Antibody mutations against a NERD domain-containing protein

Target, a NERD domain-containing protein from the PVC group: MPIPLKVEKQLFEFGDRWRSAFKYDGTDFYNKEAKRLGGEVKGKAESARAVDLIGLHEASGLWLLEAKDFRGHRSANKRRIQGEVALEVAVKVRDTVAALVGAARKPVTEFPAGKLMKAFERNRPVTVVLWLEDDTFRDEAKAKHQLSVLNNVLKTQLAWLNARTLVLSSAVPNRINDLVVSNLPGAGR

Starting antibody Fv, numbered sequentially along each chain: VH: EVQLVESGGGLVQPGGSLRLSCAASGFSKDNGVITWVRQAPGKGLEWIGYIFLPVDIMYYASWAKSRSTISRDTSKNTVYLQMGSLRAEDMAVYYCARQIFQIRPGFDAWGQGTTVTVSS VL: AIRMTQSPSSFSASTGDRVTITCQASESISDKLSWYQQKPGKAPKLLIYYADELQSGVPSRFSGSGSGTDFTLTISSLQPEDFATYYCAQFRKKKVNNFVFGGGTKVEIK

All structures and effects here came from comparing predicted interfaces, and none was measured.

Round 1. Glutamine went in place of light-chain Tyr50, a CDR-L2 residue that lay against target Arg19. The variant was a far poorer predicted binder than the starting design, which remained the incumbent. It had no reliable placement on the target. An aromatic ring offers arginine a broad, flat face, which glutamine probably could not replace.

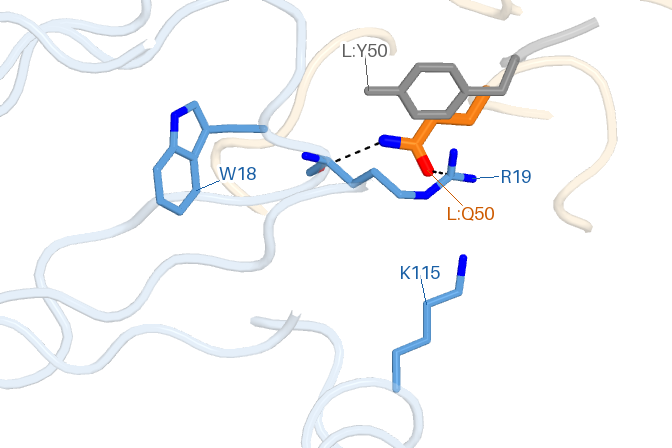
Glutamine in place of light-chain Tyr50 near target Trp18, Arg19 and Lys115, with the old side chain gray, the new one orange and target residues blue. Here and below, any dashes link polar atoms that lie close in one sampled model; the text follows the consensus of the predictions, so the two can differ.

Round 2. Heavy-chain Gln102 in CDR-H3, which only grazed target Arg19, Ser20 and Ala21, became glutamate. This was expected to be a much weaker binder and was dropped. Its docking was uncertain. The two side chains are similar in size, so the likely problem was a charge where the target strand would shield it from water.

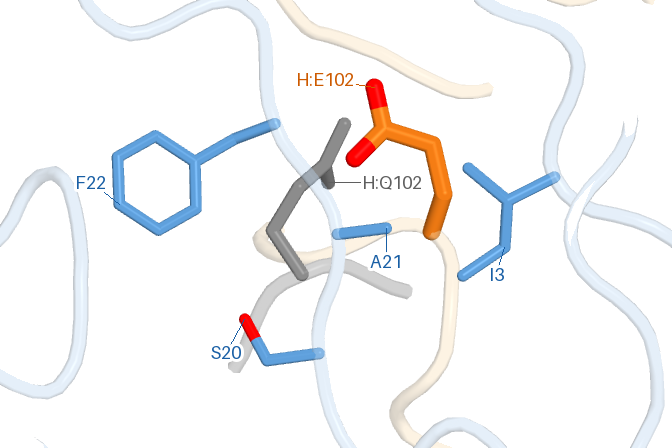
Glutamate in place of heavy-chain Gln102, laid onto the earlier pose beside target Ser20, Ala21 and Phe22.

Round 3. Phenylalanine was tried in place of heavy-chain Ile103, which rested on the target loop at Phe111 and Pro112. The result was a poorer predicted binder, so the incumbent stayed. No dependable complex emerged. Both residues are hydrophobic, suggesting that the larger, rigid ring was the wrong shape.

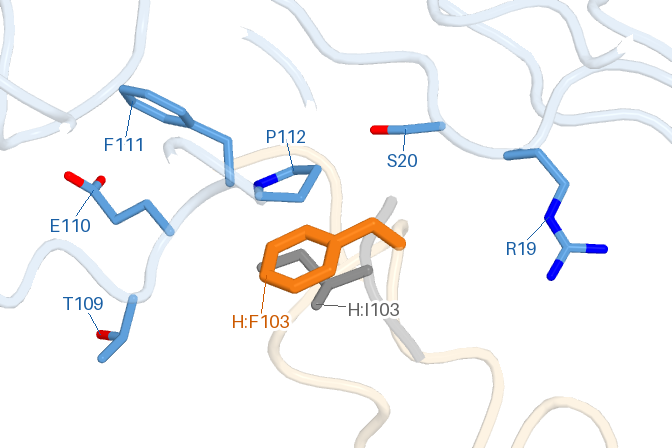
Phenylalanine in place of heavy-chain Ile103, near target Glu110, Phe111 and Pro112.

Round 4. Light-chain Glu53 in CDR-L2, the salt-bridge partner of target Lys115, was changed to lysine. The variant was expected to be a weaker binder and was set aside. Lys53 made no lasting contact, although light-chain Lys93 picked up target Asp16. Losing the ion pair was the probable cost.

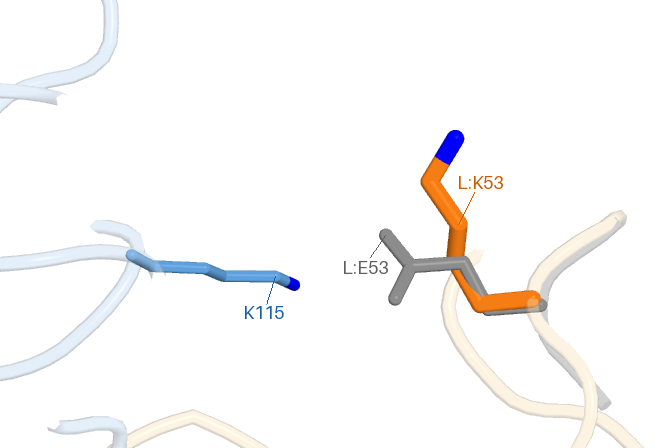
Lysine in place of light-chain Glu53, with target Lys115.

Round 5. Valine went in place of light-chain Tyr50, the ring against target Arg19. It gave a far poorer predicted binder and was discarded. The model again could not settle on a pose. Since neither a polar nor a small hydrophobic substitute served, the ring's size and flatness seemed to matter.

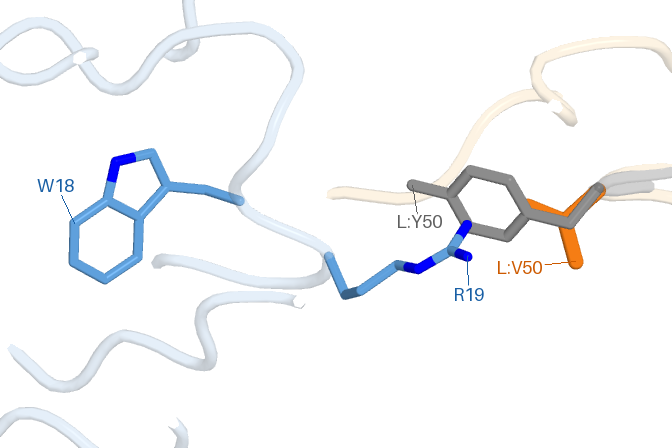
Valine in place of light-chain Tyr50, laid onto the earlier pose near target Trp18 and Arg19.

Round 6. Asparagine took the place of light-chain Glu53, which paired with target Lys115. A much weaker binder was expected, and the incumbent stood. The binding arrangement was unresolved. Both substitutions here removed the acid, pointing to the salt bridge, though the contacts did not explain why a neutral residue fared worse than a reversed charge.

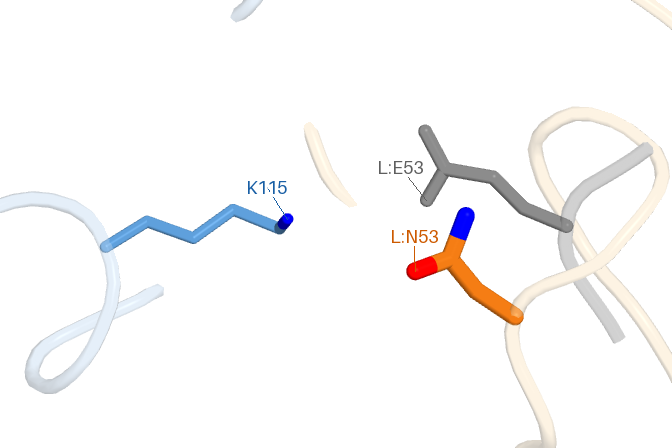
Asparagine in place of light-chain Glu53, with target Lys115.

Round 7. Alanine was put in place of heavy-chain Gln102, which had skimmed target Arg19 through Ala21. This was a better predicted binder and became the incumbent. Ala102 hydrogen-bonded through its backbone to target Ser20 and nestled against Phe22 and Phe111. Light-chain Lys93 gained target Gly15 and Asp16, while heavy-chain Ile103 lost target Pro112. A methyl group probably let CDR-H3 approach the strand, and it suits two phenylalanines better than glutamine or glutamate would.

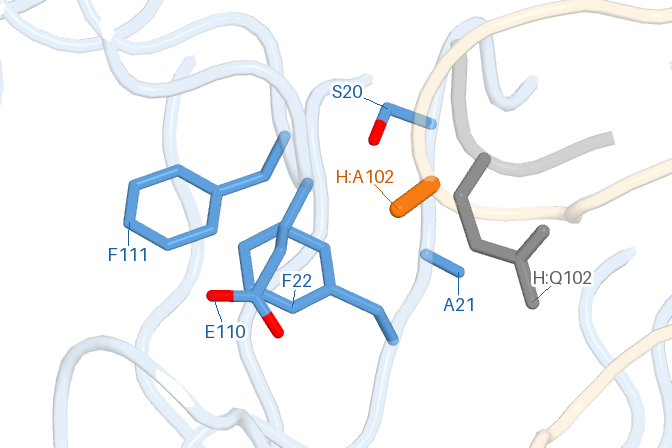
Alanine in place of heavy-chain Gln102, among target Ser20, Phe22 and Phe111.

Round 8. Three mutations came together: serine in place of heavy-chain Pro54, leucine in place of heavy-chain Phe101 and arginine in place of light-chain Lys93. Pro54 had no regular partner, Phe101 touched target Ile3 and Leu5, and Lys93, in CDR-L3, touched target Met1, Gly15 and Asp16. The combination was expected to be a stronger binder, and all three were carried forward.

Ser54 brushed target Pro4, and Leu101 kept Ile3. Arg93 lay along target Met1 to Ile3, hydrogen-bonded to the backbones of Gly15 and Trp18, and bonded through its own backbone to Met1 and Asp16. Heavy-chain Asp30 also reached target Lys23 and Gly26, and heavy-chain Arg104 reached target Ile3. Arginine's several hydrogen-bond donors suit exposed backbone, but no single mutation could be credited.

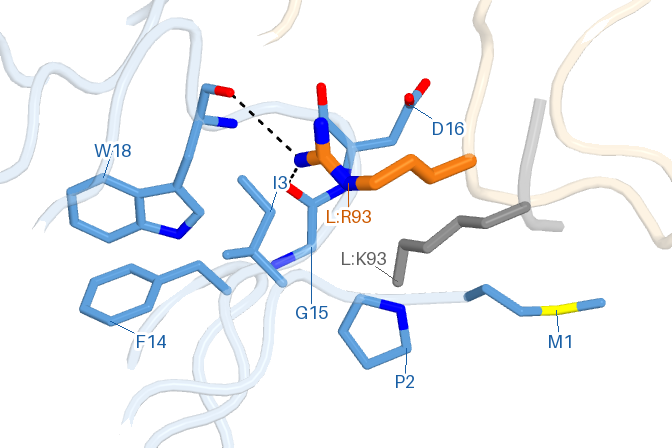
Arginine in place of light-chain Lys93, with target Met1, Gly15, Asp16 and Trp18.

Round 9. Heavy-chain Val55, in CDR-H2 against target Pro4, became threonine. It was an equally good predicted binder, near enough, and was not kept. Thr55 touched target Pro4 and Lys6; heavy-chain Ile57 gained target Leu11, and heavy-chain Ile100 lost target Glu110. Threonine's valine-like shape likely preserved the fit.

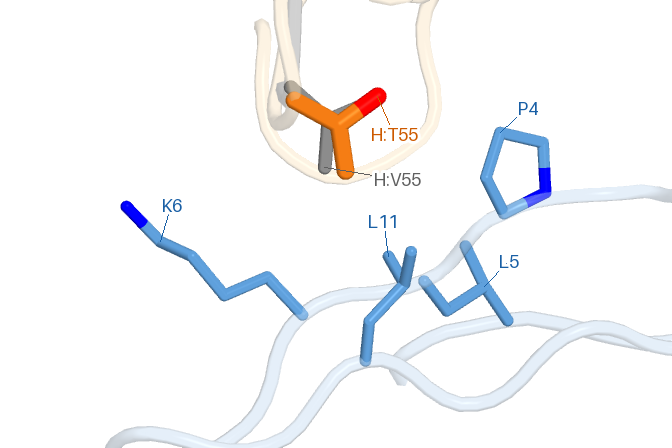
Threonine in place of heavy-chain Val55, near target Pro4, Lys6 and Leu11.

Round 10. Tyrosine went in place of heavy-chain Arg104, which leaned on target Ile3 and hydrogen-bonded to the Trp18 backbone. The variant was expected to be a comparable binder, leaving the incumbent in place. Tyr104 only brushed target Arg19, so the arginine's contacts were apparently dispensable.

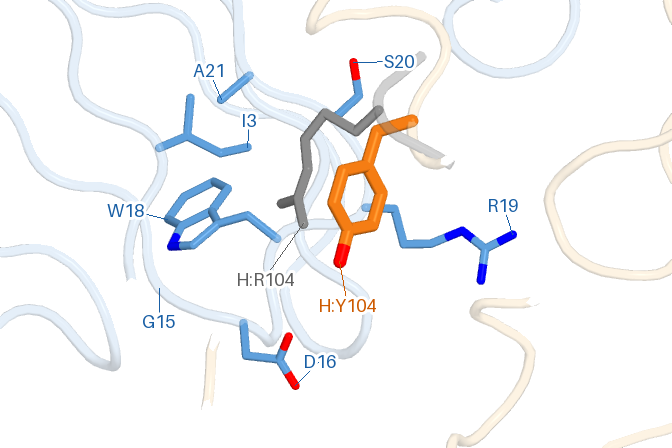
Tyrosine in place of heavy-chain Arg104, near target Ile3, Trp18 and Arg19.

Round 11. Light-chain Lys94, in marginal contact with target Met1 and Asp16, was changed to arginine. This made neither a better nor a poorer predicted binder and was not adopted. Arg94 grazed target Met1, and heavy-chain Ile57 gained target Leu11. Keeping the charge at a peripheral position probably changed little.

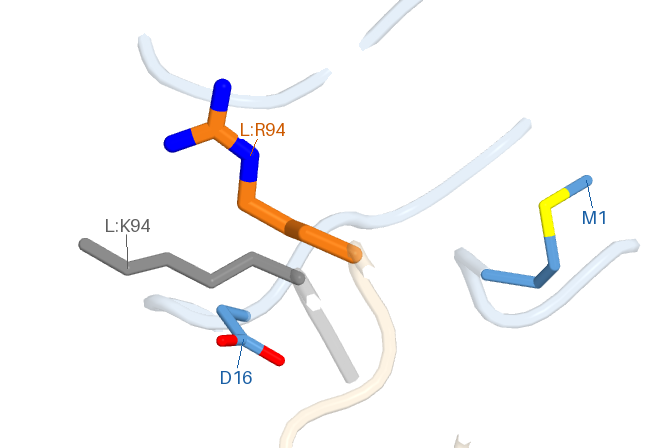
Arginine in place of light-chain Lys94, with target Met1 and Asp16.

Round 12. The heavy chain received valine in place of Asn31, tyrosine in place of Ile57 and methionine in place of Tyr59. Asn31, in CDR-H1, had touched target Phe22 and Lys23 and hydrogen-bonded to the Lys23 backbone; Ile57 had touched target Pro4, and Tyr59 target Met1. The set was expected to be a weaker binder and was rejected.

Val31 lost hold of the target, whereas Tyr57 covered target Met1 and Pro4 and Met59 kept Met1. Heavy-chain Ser28, Asp30 and Ile100 let go of target Gly26, Lys23 and Glu110, respectively. Valine's side chain cannot hydrogen-bond, so a loosened CDR-H1 was a plausible cause, though it was not isolated.

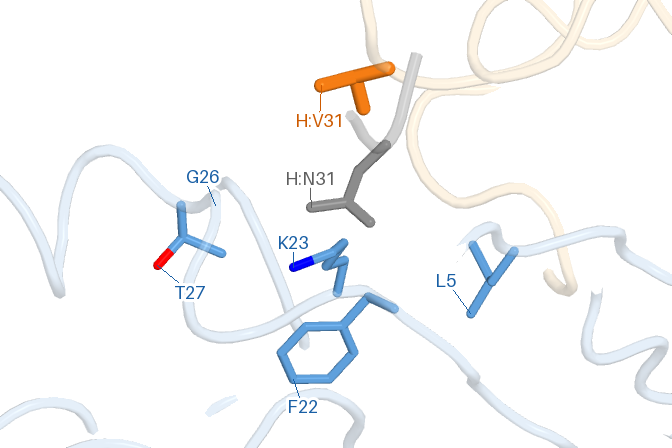
Valine in place of heavy-chain Asn31, near target Phe22, Lys23 and Gly26.

Round 13. Proline was tried in place of light-chain Val96, which scarcely met target Met1. The outcome was a similar predicted binder, and valine stayed. Pro96 had no persistent contact; heavy-chain Ile57 gained target Leu11 as heavy-chain Ile100 lost target Glu110. Valine's faint contact seemed to contribute little.

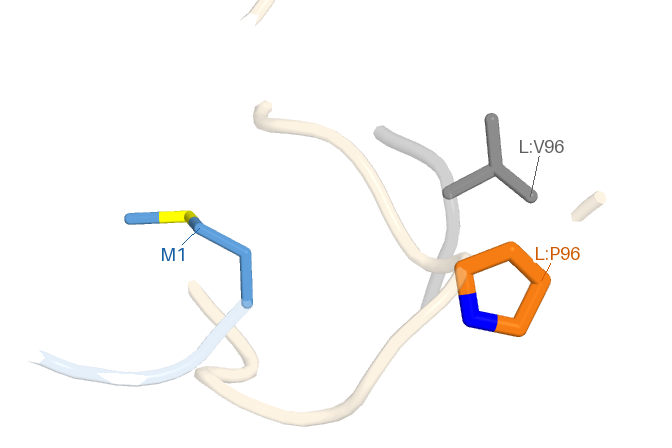
Proline in place of light-chain Val96, with target Met1.

Round 14. Aspartate went in place of light-chain Ser30, a CDR-L1 residue without a consistent target contact. Expected to be about as strong a binder, it did not displace the incumbent. Asp30 also found no partner, and light-chain Arg93 lost its backbone bond to target Met1. The new charge was probably too distant to matter.

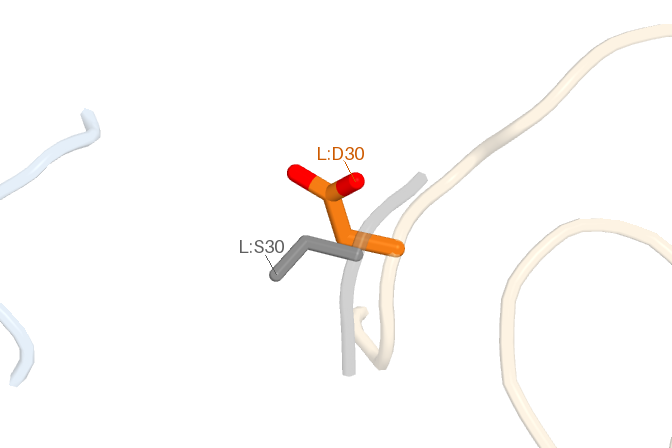
Aspartate in place of light-chain Ser30, with no target residue close enough to draw.

Round 15. This round combined tyrosine in place of heavy-chain Ser28, glutamate in place of heavy-chain Val55 and valine in place of light-chain Asn98. The old residues had, respectively, hydrogen-bonded to the target Gly26 backbone, touched target Pro4 and touched target Met1. Together the mutations gave a poorer predicted binder and were dropped.

Tyr28 hydrogen-bonded to target Asp28, and Val98 kept target Met1. Glu55 met target Leu5 and Lys6 and formed a salt bridge with Lys23, while heavy-chain Asp30 and Asn31 lost their packing on that lysine. Heavy-chain Ile57 and Ile103 gained contacts, and Ile100 lost target Glu110. The new salt bridge may have come at CDR-H1's expense, but the three effects could not be separated.

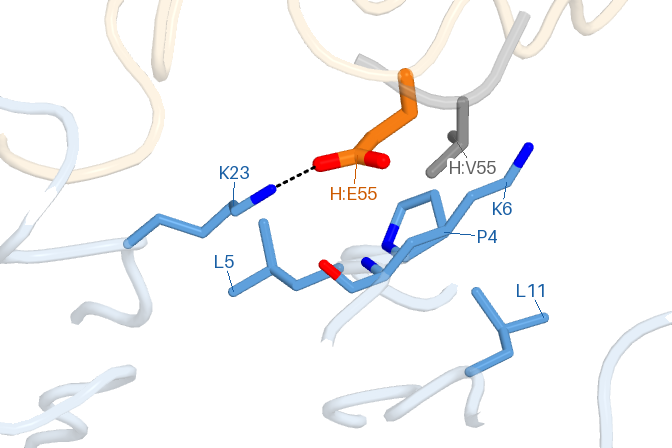
Glutamate in place of heavy-chain Val55, near target Leu5, Lys6 and Lys23.

Round 16. Heavy-chain Ser28, hydrogen-bonded to the target Gly26 backbone, became asparagine. The variant was expected to be much the same as a binder and was not retained. Asn28 made the same bond, and heavy-chain Ile57 gained target Leu11. Either small polar residue could apparently do this job.

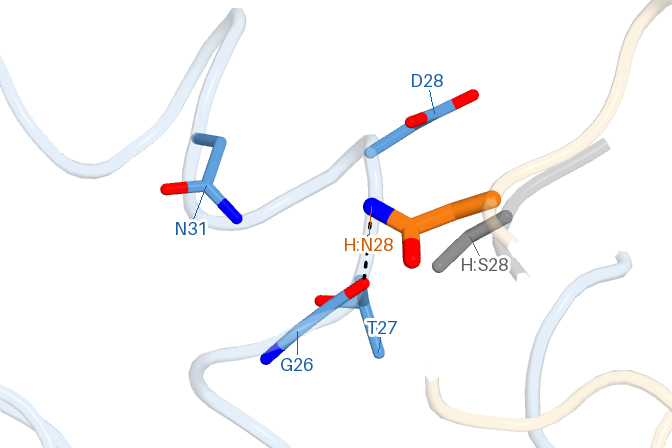
Asparagine in place of heavy-chain Ser28, near target Gly26, Thr27 and Asp28.

Round 17. Aspartate was put in place of light-chain Lys32 in CDR-L1. That lysine had originally paired with target Glu58 while sitting close to the like-charged Arg19, but in the incumbent it only grazed target Asp16. The mutation yielded a better predicted binder and was kept.

Asp32 made no stable contact itself. In the light chain, Arg93 gained a salt bridge with target Glu58 while giving up its Met1 packing and Gly15 hydrogen bond, Lys94 reached target Asp16, and Tyr50 shifted its packing from target Arg19 to Lys115. The benefit was likely indirect: reversing the charge may have eased repulsion among nearby basic residues and let them rearrange.

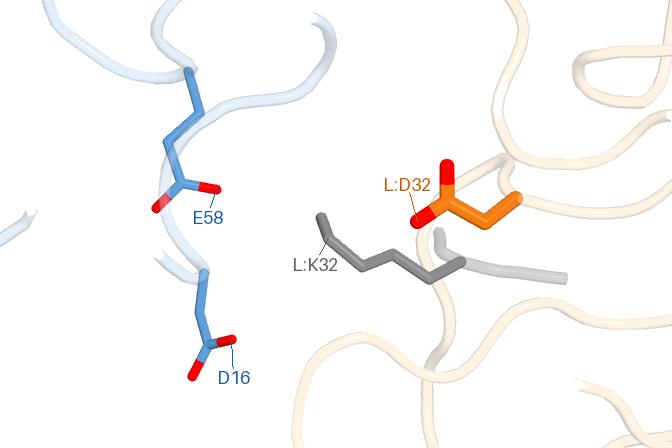
Aspartate in place of light-chain Lys32, with target Asp16 and Glu58.

The best design overall carried heavy-chain Ser54, Leu101 and Ala102 with light-chain Asp32 and Arg93. It had a confidently modelled interface and was expected to be a far stronger binder than the start.

Final sequence: VH: EVQLVESGGGLVQPGGSLRLSCAASGFSKDNGVITWVRQAPGKGLEWIGYIFLSVDIMYYASWAKSRSTISRDTSKNTVYLQMGSLRAEDMAVYYCARQILAIRPGFDAWGQGTTVTVSS VL: AIRMTQSPSSFSASTGDRVTITCQASESISDDLSWYQQKPGKAPKLLIYYADELQSGVPSRFSGSGSGTDFTLTISSLQPEDFATYYCAQFRRKKVNNFVFGGGTKVEIK

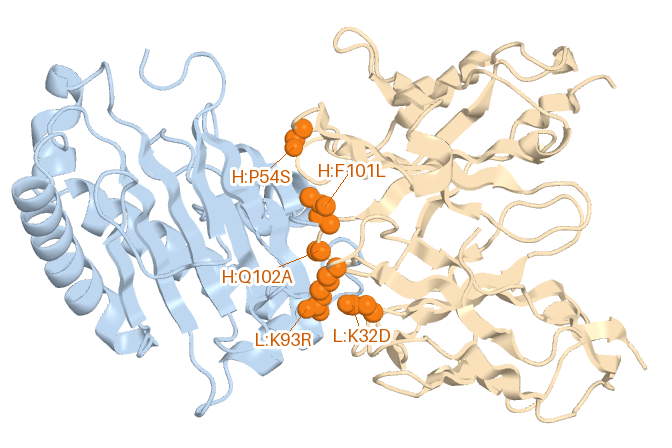
The final complex, with the target pale blue, the antibody pale orange and side chains that differ from the start as orange spheres.

The predictions favored a binder built around the target strand from Arg19 to Lys23. Near target Arg19 and Lys115, they preferred aromatic tyrosine at light-chain 50 and an acid at light-chain 53, with light-chain Asp31 also pairing with Arg19. At heavy-chain 102 they favored a small nonpolar residue that could bond to target Ser20 through its backbone and fit against Phe22 and Phe111.

Light-chain Arg93 served target Asp16 and Glu58, and aspartate was preferred to lysine at nearby light-chain 32. Small polar residues at heavy-chain 28 and 31 held the target backbone at Gly26 and Lys23, while heavy-chain Phe52, Val55, Ile57, Tyr59 and Leu101 covered the target's hydrophobic Met1, Ile3 and Pro4.

The changes to avoid, by these predictions, were removing the light-chain Tyr50 ring or Glu53 charge, putting an acid at heavy-chain 102, and enlarging heavy-chain Ile103 to phenylalanine. Loosening CDR-H1 from target Lys23 also looked unfavorable, although that evidence came only from combined mutations.